Interviewer: The target is bacterial mannose-6-phosphate isomerase: MVKVNESEREYRFGDSGPKYLRRGPHLSSGVVVFKPGQDFQGHHHKIMEESFLIIEGELDFYIDDVLVKCVQGDLITAEPGETHYIINNSTSNAKAVFMLAPFQDQDKYVQE

The starting antibody Fv, with its heavy and light chains each numbered sequentially, is: VH: QITLKESGPTLVKPTQTLTLTCTVSGFSLTNFGVHWIRQPPGKALEWLGVIFPGDYKKYNAAFMSRLTITKDNSKNQVVLTMNNMDPVDTATYYCARKTAGQYALAYWGQGTLVTVSS VL: DIQMTQSPSSLSASVGDRVTITCKASQDVNKYLAWYQQKPGKAPKLLIYDASNRATGVPDRFSGSGYGTDFTFTISSLQPEDIATYFCQQVYNLLGTFGQGTKLEIK

The two are predicted to dock like this:
């Protein structure tokens, strides 16, 4: 059994960006905060799928450039090979849980 | 007041490189993406590309071999560079921005006519 | 790429007429369709977003409808100042494809 409270970890950018809570051996998971106007570089995974559950606010997902607007309670999955680009096009913070499976140590490929 | 304004040369010779600057005011390039669109005289609007706040870029496939969009957040400038210009590239070039929370292009520059001729 | 086909390419109508322009997408674009008015020598002006919502300051005579692939733009009673070219645009994907335009003239 492994237990972590998110307050025990720090966001990459202090008060925004990703915060990993679990890395392997079978999956990775954490939380991510987007401030208004904040985005994350478009990328894809070759092996892992990546899911996002929106728990606060709203986010625009571009999955292979197709817009999917996600609001609180939505779960969206980028399948292996699908490029995803995420931006907070709203006026308030957004927060999501992200999940990656099956766990790979290095499986992130940035926009071409 | 949100504004966008295109500037650069109005006459370019075939094979030369076009460089246009979109100067923005009333918003930050760290919060909004900027799109480039062109319109040949008497013809339809053609979407060229976009640069997003974190430098994520997408280009129209028809132009991507010779099109580059860059920006300088501190100068409030977005720069369009198009190589190997041809007379068919004669058009009015616009930069534009979406409204927050929406997806349509609500803010447009006046446009600048670029003529490509020998 | 998502292609947008407008119909008609041009039309001529009298003041007070009801004008209808259609836009067909090559694939489902949900509600993410915009209409623009462009007068000669001017930048496009957003009239309708999300298929049916008027942008701020746009007169009530302009309306839009549709979902998926088939969209309609209507001017309920044509005015002299409505002489322009009208464009649709899908904003369902990042490539933001425009229709070829409809040139509207007054008889």
């Amino acid at each position: 059994m492994v237990k972590v409270n998110e307050s025990e970890r720090e966001y990459r950018f202090g008060d925004s960006g990703p915060k990993y809570l679990r890395r392997g051996p079978h999956l990775s998971s954490g939380v991510v905060v987007f401030k208004p106007g904040q985005d994350f570089q478009g990328h894809h995974h070759k092996i892992m799928e990546e899911s996002f559950l929106i728990i606060e606010g709203e986010l625009d997902f571009y999955i292979d450039d197709v817009l999917v607007k996600c609001v609180q309670g939505d779960l969206i999955t980028a399948e292996p090979g699908e490029t995803h680009y995420i931006i907070n096009n709203s006026t308030s913070n957004a927060k999501a849980v992200f999940m990656l499976a099956p766990f790979q140590d290095q499986d992130k490929y940035v926009q071409e | 007041q949100i504004t966008l304004k295109e500037s650069g040369p109005t006459l370019v010779k075939p094979t030369q490189t076009l460089t246009l600057t979109c100067t923005v005011s009333g918003f930050s390039l760290t919060n909004f993406g900027v799109h480039w669109i062109r319109q040949p005289p008497g013809k339809a609007l053609e979407w060229l590309g976009v640069i997003f706040p974190g430098d994520y870029k997408k280009y129209n496939a028809a132009f991507m071999s010779r099109l580059t969009i860059t920006k300088d957040n501190s100068k409030n400038q977005v720069v369009l560079t198009m190589n190997n210009m041809d007379p068919v590239d004669t058009a009015t070039y616009y930069c534009a921005r979406k409204t927050a929370g929406q997806y349509a292009l609500a803010y447009w520059g006046q446009g600048t006519l670029v003529t490509v001729s020998s | 790429d998502i292609q947008m086909t407008q119909s008609p390419s041009s039309l001529s109508a009298s003041v007070g007429d009801r004008v209808t322009i259609t836009c067909k997408a090559s694939q489902d674009v949900n509600k993410y369709l915009a209409w623009y008015q462009q007068k000669p020598g001017k930048a496009p002006k957003l009239l309708i977003y999300d298929a049916s919502n008027r942008a701020t300051g746009v007169p009530d005579r302009f309306s839009g409808s549709g979902y998926g692939t088939d969209f309609t733009f209507t001017i309920s009673s044509l005015q002299p100042e409505d002489i322009a070219t009208y464009f649709c645009q899908q904003v369902y994907n990042l490539l933001g494809t425009f229709g070829q335009g409809t040139k509207l003239e007054i008889k």

Designer: Every structure and outcome here is a computed prediction, and none is a measurement.

Interviewer: The first round changes heavy tyrosine 56 to glutamine. Is that better, worse or the same for binding?

Designer: Worse, by prediction. This CDR-H2 position trades an aromatic ring for a polar amide. Neither version has a reliable placement on the target, so contacts can't explain the result. The starting design remains the current lead.

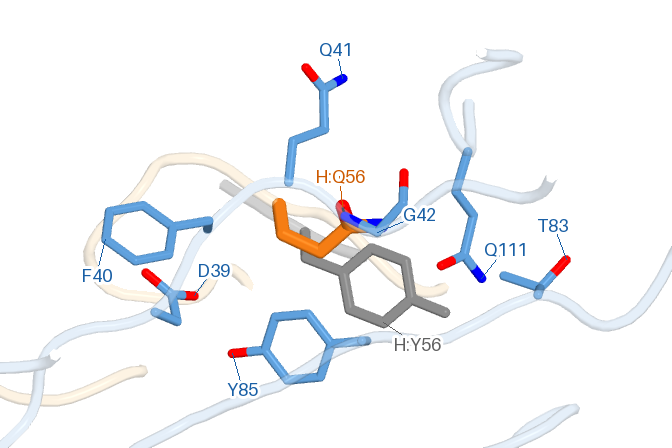
Heavy tyrosine 56 to glutamine, with the old side chain gray, the new one orange, and target residues including Gln41, Gly42 and Tyr85 blue. In every panel, a dashed line is a polar contact in that particular model; only those that persist from model to model count as bonds in the text.

Interviewer: How does heavy phenylalanine 52 to valine change binding?

Designer: It erodes predicted binding. Valine offers less hydrophobic surface in CDR-H2, which may matter, though both poses are too uncertain to say. Phenylalanine stays.

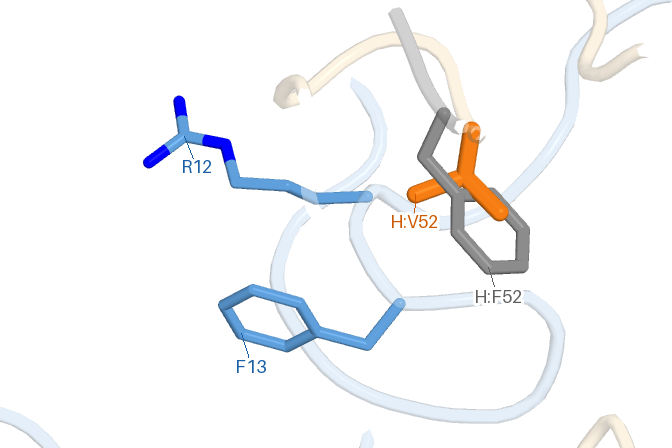
Heavy phenylalanine 52 to valine, with the old binder laid onto the new pose and target Arg12 and Phe13 shown.

Interviewer: Does heavy tyrosine 56 to arginine weaken or strengthen binding?

Designer: It weakens it in the model. Arginine is large too, but flexible and positively charged. There is still no dependable pose to interpret, and tyrosine is kept.

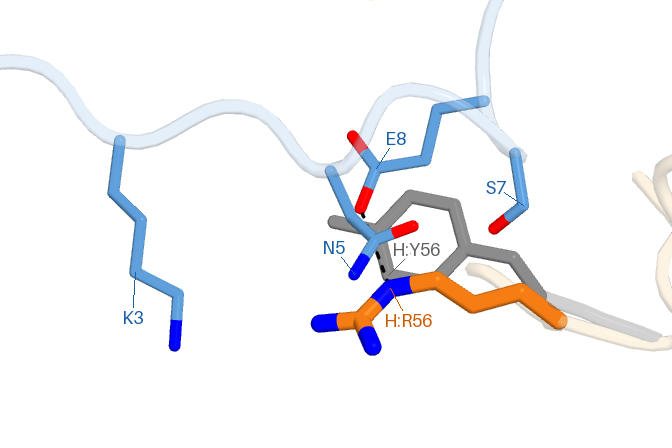
Heavy tyrosine 56 to arginine, with the old binder laid onto the new pose and target Lys3, Asn5, Ser7 and Glu8 shown.

Interviewer: Is heavy glycine 101 to glutamine better than the current lead, worse or the same?

Designer: It is predicted to be worse, so glycine stays. Adding a side chain restricts the backbone shapes open to CDR-H3, a possible cause that these uncertain structures can't confirm.

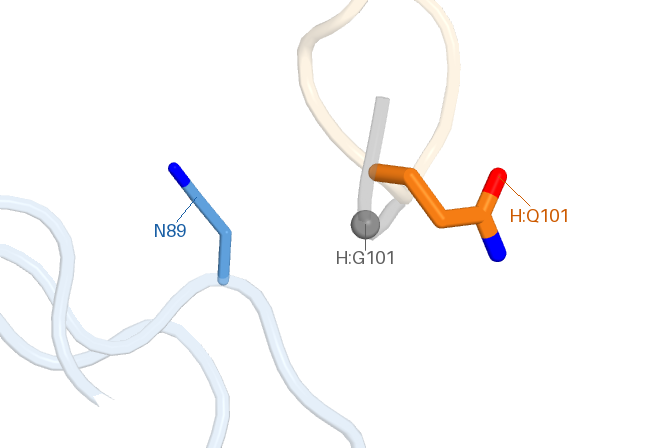
Heavy glycine 101 to glutamine, shown with target Asn89.

Interviewer: Briefly, what does heavy alanine 100 to asparagine do to binding?

Designer: It lowers computed binding and is dropped. A methyl group in CDR-H3 becomes a larger polar side chain, but with the placement unresolved I can't tie the loss to a contact.

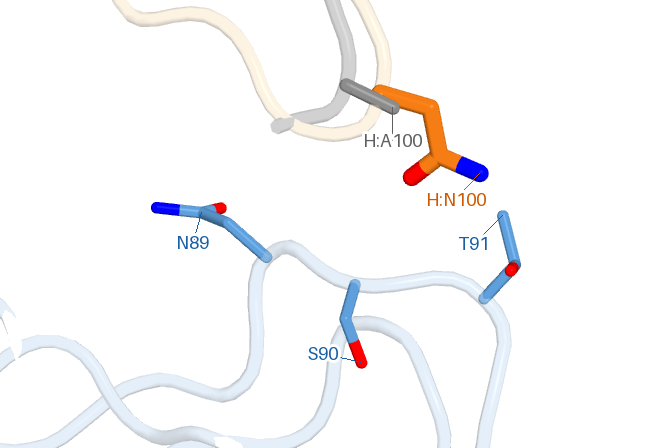
Heavy alanine 100 to asparagine, shown with target Asn89, Ser90 and Thr91.

Interviewer: Is binding weaker or stronger with heavy glycine 101 to aspartate?

Designer: Weaker, the model predicts, again without a trustworthy pose. A neutral and an acidic replacement both fare worse, which suggests that glycine's small size or flexibility matters. The current lead is unchanged.

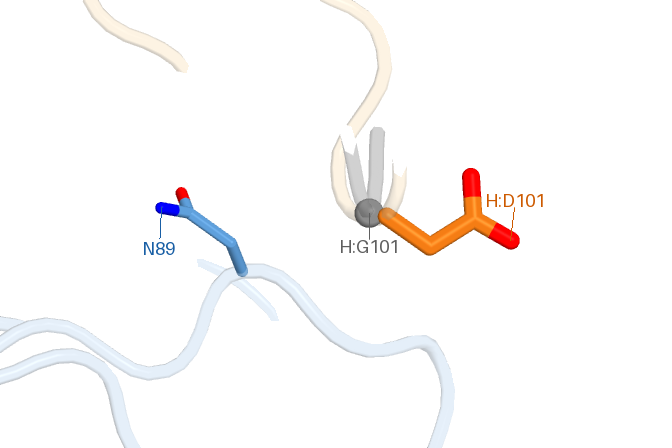
Heavy glycine 101 to aspartate, shown with target Asn89.

Interviewer: The next round takes light leucine 94 to isoleucine. Better, worse or the same?

Designer: Better in the prediction, and it becomes the current lead. The complex now has a confident pose. Light Ile94, in CDR-L3, rests against target Tyr62 and Asp65, and its backbone hydrogen-bonds to that of Asp65. Isoleucine branches closer to the backbone than leucine, which may steady the loop or fit this patch more snugly, though I have no reliable leucine contacts to compare.

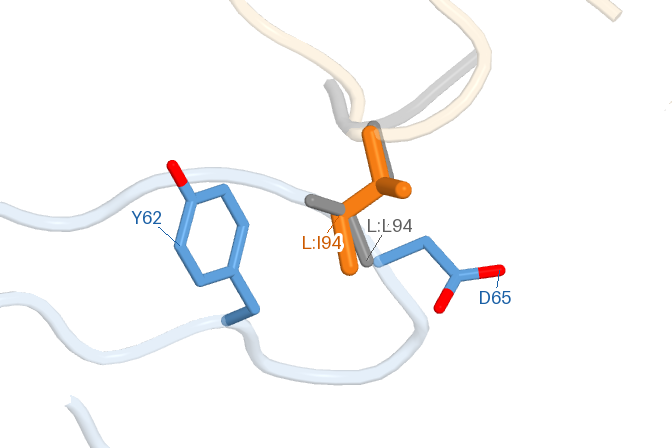
Light leucine 94 to isoleucine, shown with target Tyr62 and Asp65.

Interviewer: How does heavy tyrosine 56 to leucine affect binding?

Designer: It sharply erodes predicted binding. In the current lead, the tyrosine lies against target Gly42, Tyr85 and Gln111. With leucine, the binder's placement becomes uncertain again. Hydrophobicity alone seems a poor substitute for a broad, flat ring, so tyrosine stays.

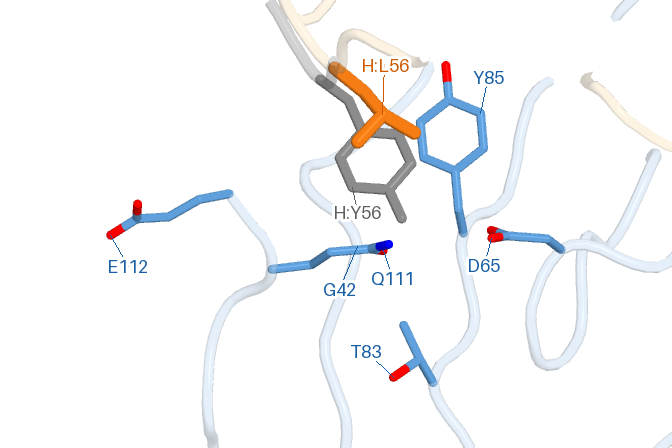
Heavy tyrosine 56 to leucine, with target residues including Gly42, Tyr85 and Gln111.

Interviewer: Does heavy glycine 54 to serine weaken or strengthen binding?

Designer: It greatly strengthens modelled binding and is carried forward. Glycine at this CDR-H2 position offers only a backbone hydrogen bond to target Asp39. Serine keeps it, adds a backbone bond to target Gln41, and bonds to Asp39 through its hydroxyl. It also nestles against target Asp39 and Phe40, while heavy Tyr56 gains contact with Gln41. A small hydrogen-bond donor appears well matched to this target loop and its carboxylate.

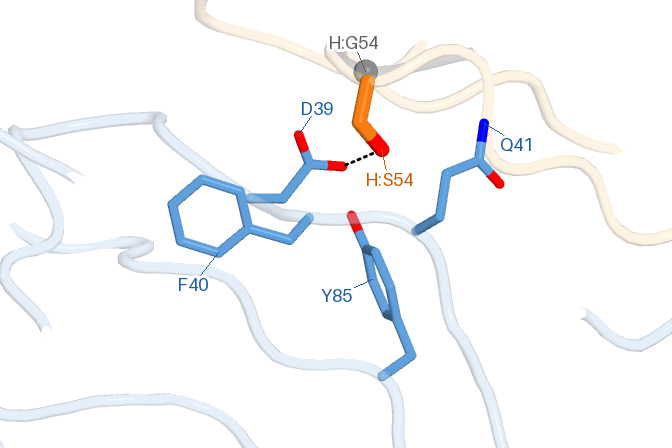
Heavy glycine 54 to serine, shown with target Asp39, Phe40, Gln41 and Tyr85.

Interviewer: Is heavy tyrosine 56 to tryptophan better, worse or the same?

Designer: About the same, by prediction. Both rings lie against target Gln41, Gly42 and Tyr85. Given the losses with glutamine, arginine and leucine, I infer that an aromatic face is what counts. The larger ring brings no clear gain, so the current lead keeps tyrosine.

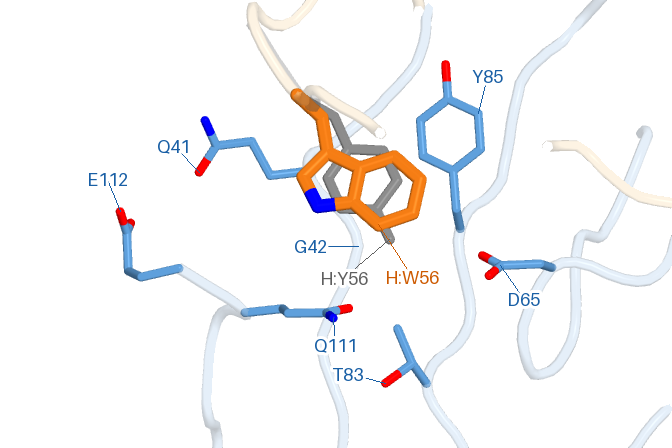
Heavy tyrosine 56 to tryptophan, with target residues including Gln41, Gly42 and Tyr85.

Interviewer: How does heavy serine 54 to lysine change binding?

Designer: It severely erodes computed binding. Serine's hydrogen bonds to target Asp39 and Gln41 give way to a pose that can't be trusted. Lysine might seem a natural partner for aspartate, but it is probably too long for this spot. Serine stays.

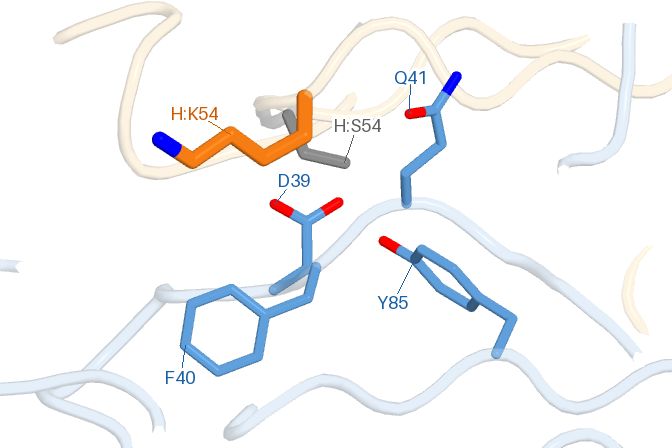
Heavy serine 54 to lysine, shown with target Asp39, Phe40, Gln41 and Tyr85.

Interviewer: Does heavy aspartate 55 to serine weaken or strengthen it?

Designer: Neither; predicted binding is about steady. Either residue at this CDR-H2 position only grazes target Gln41, so the charge seems to matter little. The mutation is not carried forward.

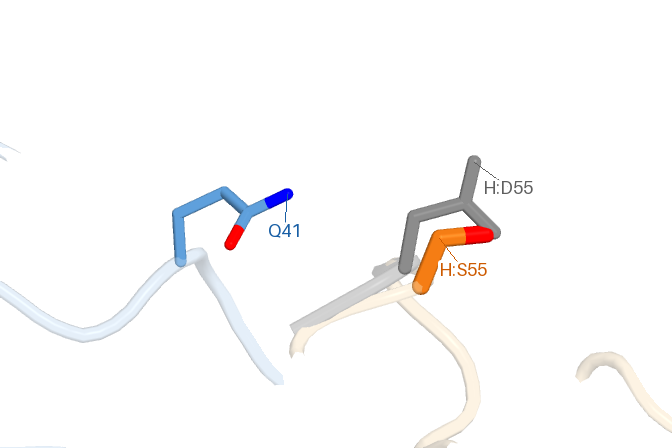
Heavy aspartate 55 to serine, shown with target Gln41.

Interviewer: How does heavy lysine 58 to asparagine compare with the current lead?

Designer: It is far worse in the model. This CDR-H2 lysine forms salt bridges with target Asp65 and Glu112, whereas the shorter, neutral asparagine hardly reaches Asp65. Light Asn93 also shifts its contact from target Asp65 to Val66. Losing a positive charge that reaches the acidic patch is the likely cost, and lysine is retained.

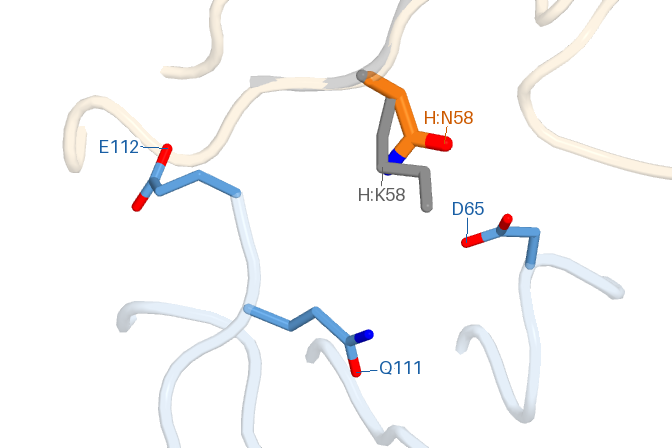
Heavy lysine 58 to asparagine, shown with target Asp65, Gln111 and Glu112.

Interviewer: What does light isoleucine 94 to valine do to binding?

Designer: It cuts predicted binding steeply, so isoleucine stays. Yet valine still touches target Tyr62 and Asp65 and keeps the backbone hydrogen bond. Heavy Tyr56 even gains a hydrogen bond to target Gln111, and light Asn93 a contact with target Val66. The contacts don't explain the drop. Since leucine also trails isoleucine, both size and branching may matter.

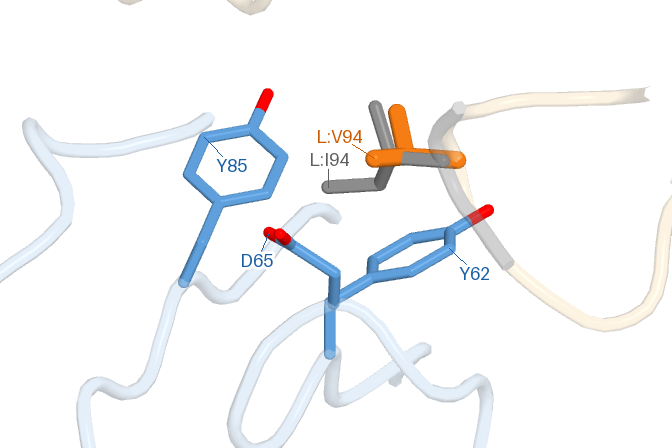
Light isoleucine 94 to valine, shown with target Tyr62, Asp65 and Tyr85.

Interviewer: Does heavy alanine 100 to isoleucine weaken or strengthen binding?

Designer: It strengthens computed binding and joins the current lead. Alanine merely brushes target Asn89, while isoleucine extends from CDR-H3 to sit against target Ser90 and Thr91. Even polar residues offer carbon surfaces for packing, such as threonine's methyl group. Asparagine's earlier loss, though in a different background, suggests that the added bulk helps when it is nonpolar.

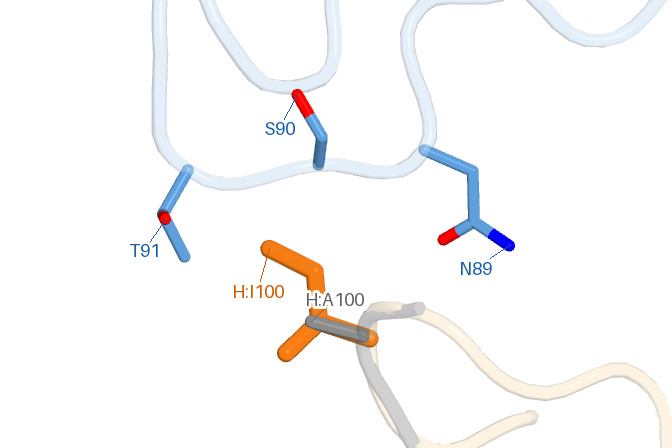
Heavy alanine 100 to isoleucine, shown with target Asn89, Ser90 and Thr91.

Interviewer: Is heavy proline 53 to glutamine better, worse or the same?

Designer: It is predicted to be about the same. This CDR-H2 proline touches target Asp39 and Ile87. Glutamine keeps the Asp39 contact, loses Ile87 and hydrogen-bonds to the backbone of target Gly37, while heavy Tyr103 picks up target Lys69. The gains and loss may cancel, and proline remains.

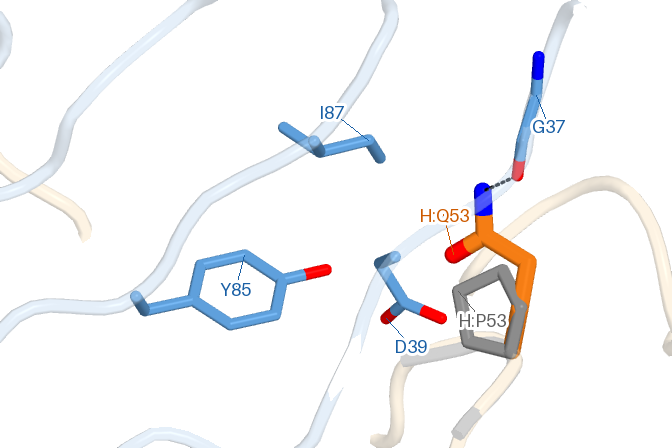
Heavy proline 53 to glutamine, shown with target Gly37, Asp39, Tyr85 and Ile87.

Interviewer: This round pairs heavy lysine 58 to arginine with heavy lysine 98 to asparagine. How does binding change?

Designer: The pair boosts predicted binding, and both mutations are kept. Arginine preserves the salt bridge that lysine makes with target Asp65. Heavy position 98, in CDR-H3, swaps a glancing contact with target Tyr62 for one with target Asn89. Elsewhere, heavy Tyr56 meets target Gln111, the backbone of heavy Thr99 hydrogen-bonds to target Asn89, and heavy Tyr103 settles against that same asparagine. The loops may be better seated, but neither mutation appears alone, so I can't divide the credit.

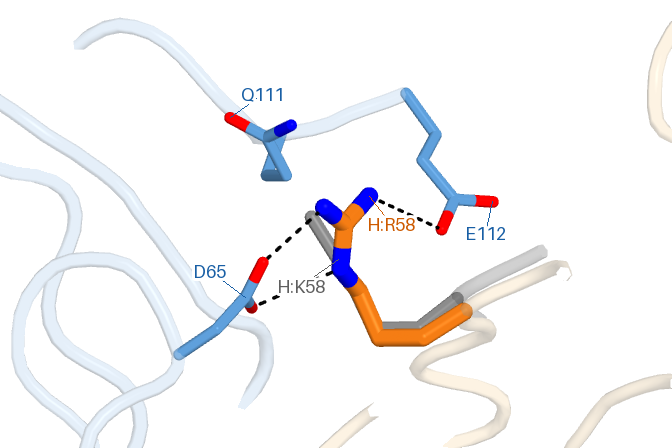
Heavy lysine 58 to arginine, shown with target Asp65, Gln111 and Glu112.

Interviewer: Which design ranks best overall?

Designer: The one combining light Ile94 with heavy Ser54, Arg58, Asn98 and Ile100. It is predicted to bind far better than the start, with a confidently modelled interface. Its sequence is: VH: QITLKESGPTLVKPTQTLTLTCTVSGFSLTNFGVHWIRQPPGKALEWLGVIFPSDYKRYNAAFMSRLTITKDNSKNQVVLTMNNMDPVDTATYYCARNTIGQYALAYWGQGTLVTVSS VL: DIQMTQSPSSLSASVGDRVTITCKASQDVNKYLAWYQQKPGKAPKLLIYDASNRATGVPDRFSGSGYGTDFTFTISSLQPEDIATYFCQQVYNILGTFGQGTKLEIK

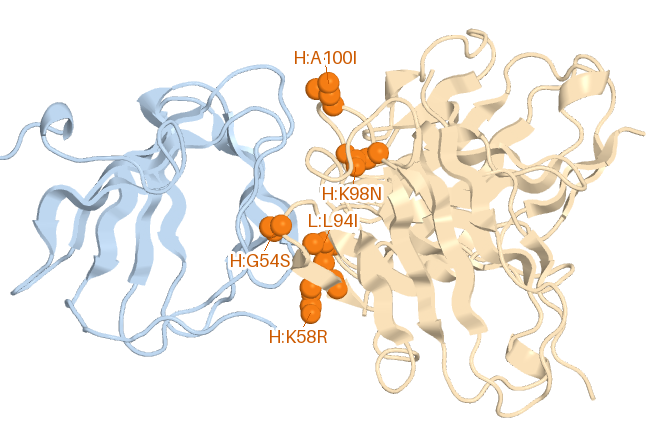
The whole final complex, with the target pale blue, the binder pale orange and the side chains that differ from the start as orange spheres.

Interviewer: What does this target want from a binder?

Designer: In CDR-H2, the predictions favor a small hydrogen-bonding serine at heavy 54 for target Asp39, and an aromatic ring at heavy 56 against target Gln41, Gly42 and Tyr85. Heavy Phe52 also leans on Tyr85. Heavy 58 does best with a long, positive side chain reaching target Asp65.

In CDR-H3, they favor nonpolar bulk at heavy 100 against target Ser90 and Thr91, followed by glycine at 101. The backbones of heavy Thr99, Gly101 and Gln102 hydrogen-bond to target Asn89, and heavy Tyr103 bonds to target Asp60.

On the light chain, they favor isoleucine at 94, against target Tyr62 and Asp65. Light Tyr32 covers target Leu67 and Lys69, and light Tyr92 pairs backbones with Leu67, though no mutation probes either tyrosine.

The changes to avoid, as modelled, are removing the ring at heavy 52 or 56, putting lysine at heavy 54 or asparagine at heavy 58 or 100, and adding a side chain at heavy 101. At light 94, even isoleucine's close relatives, leucine and valine, are predicted to fall short.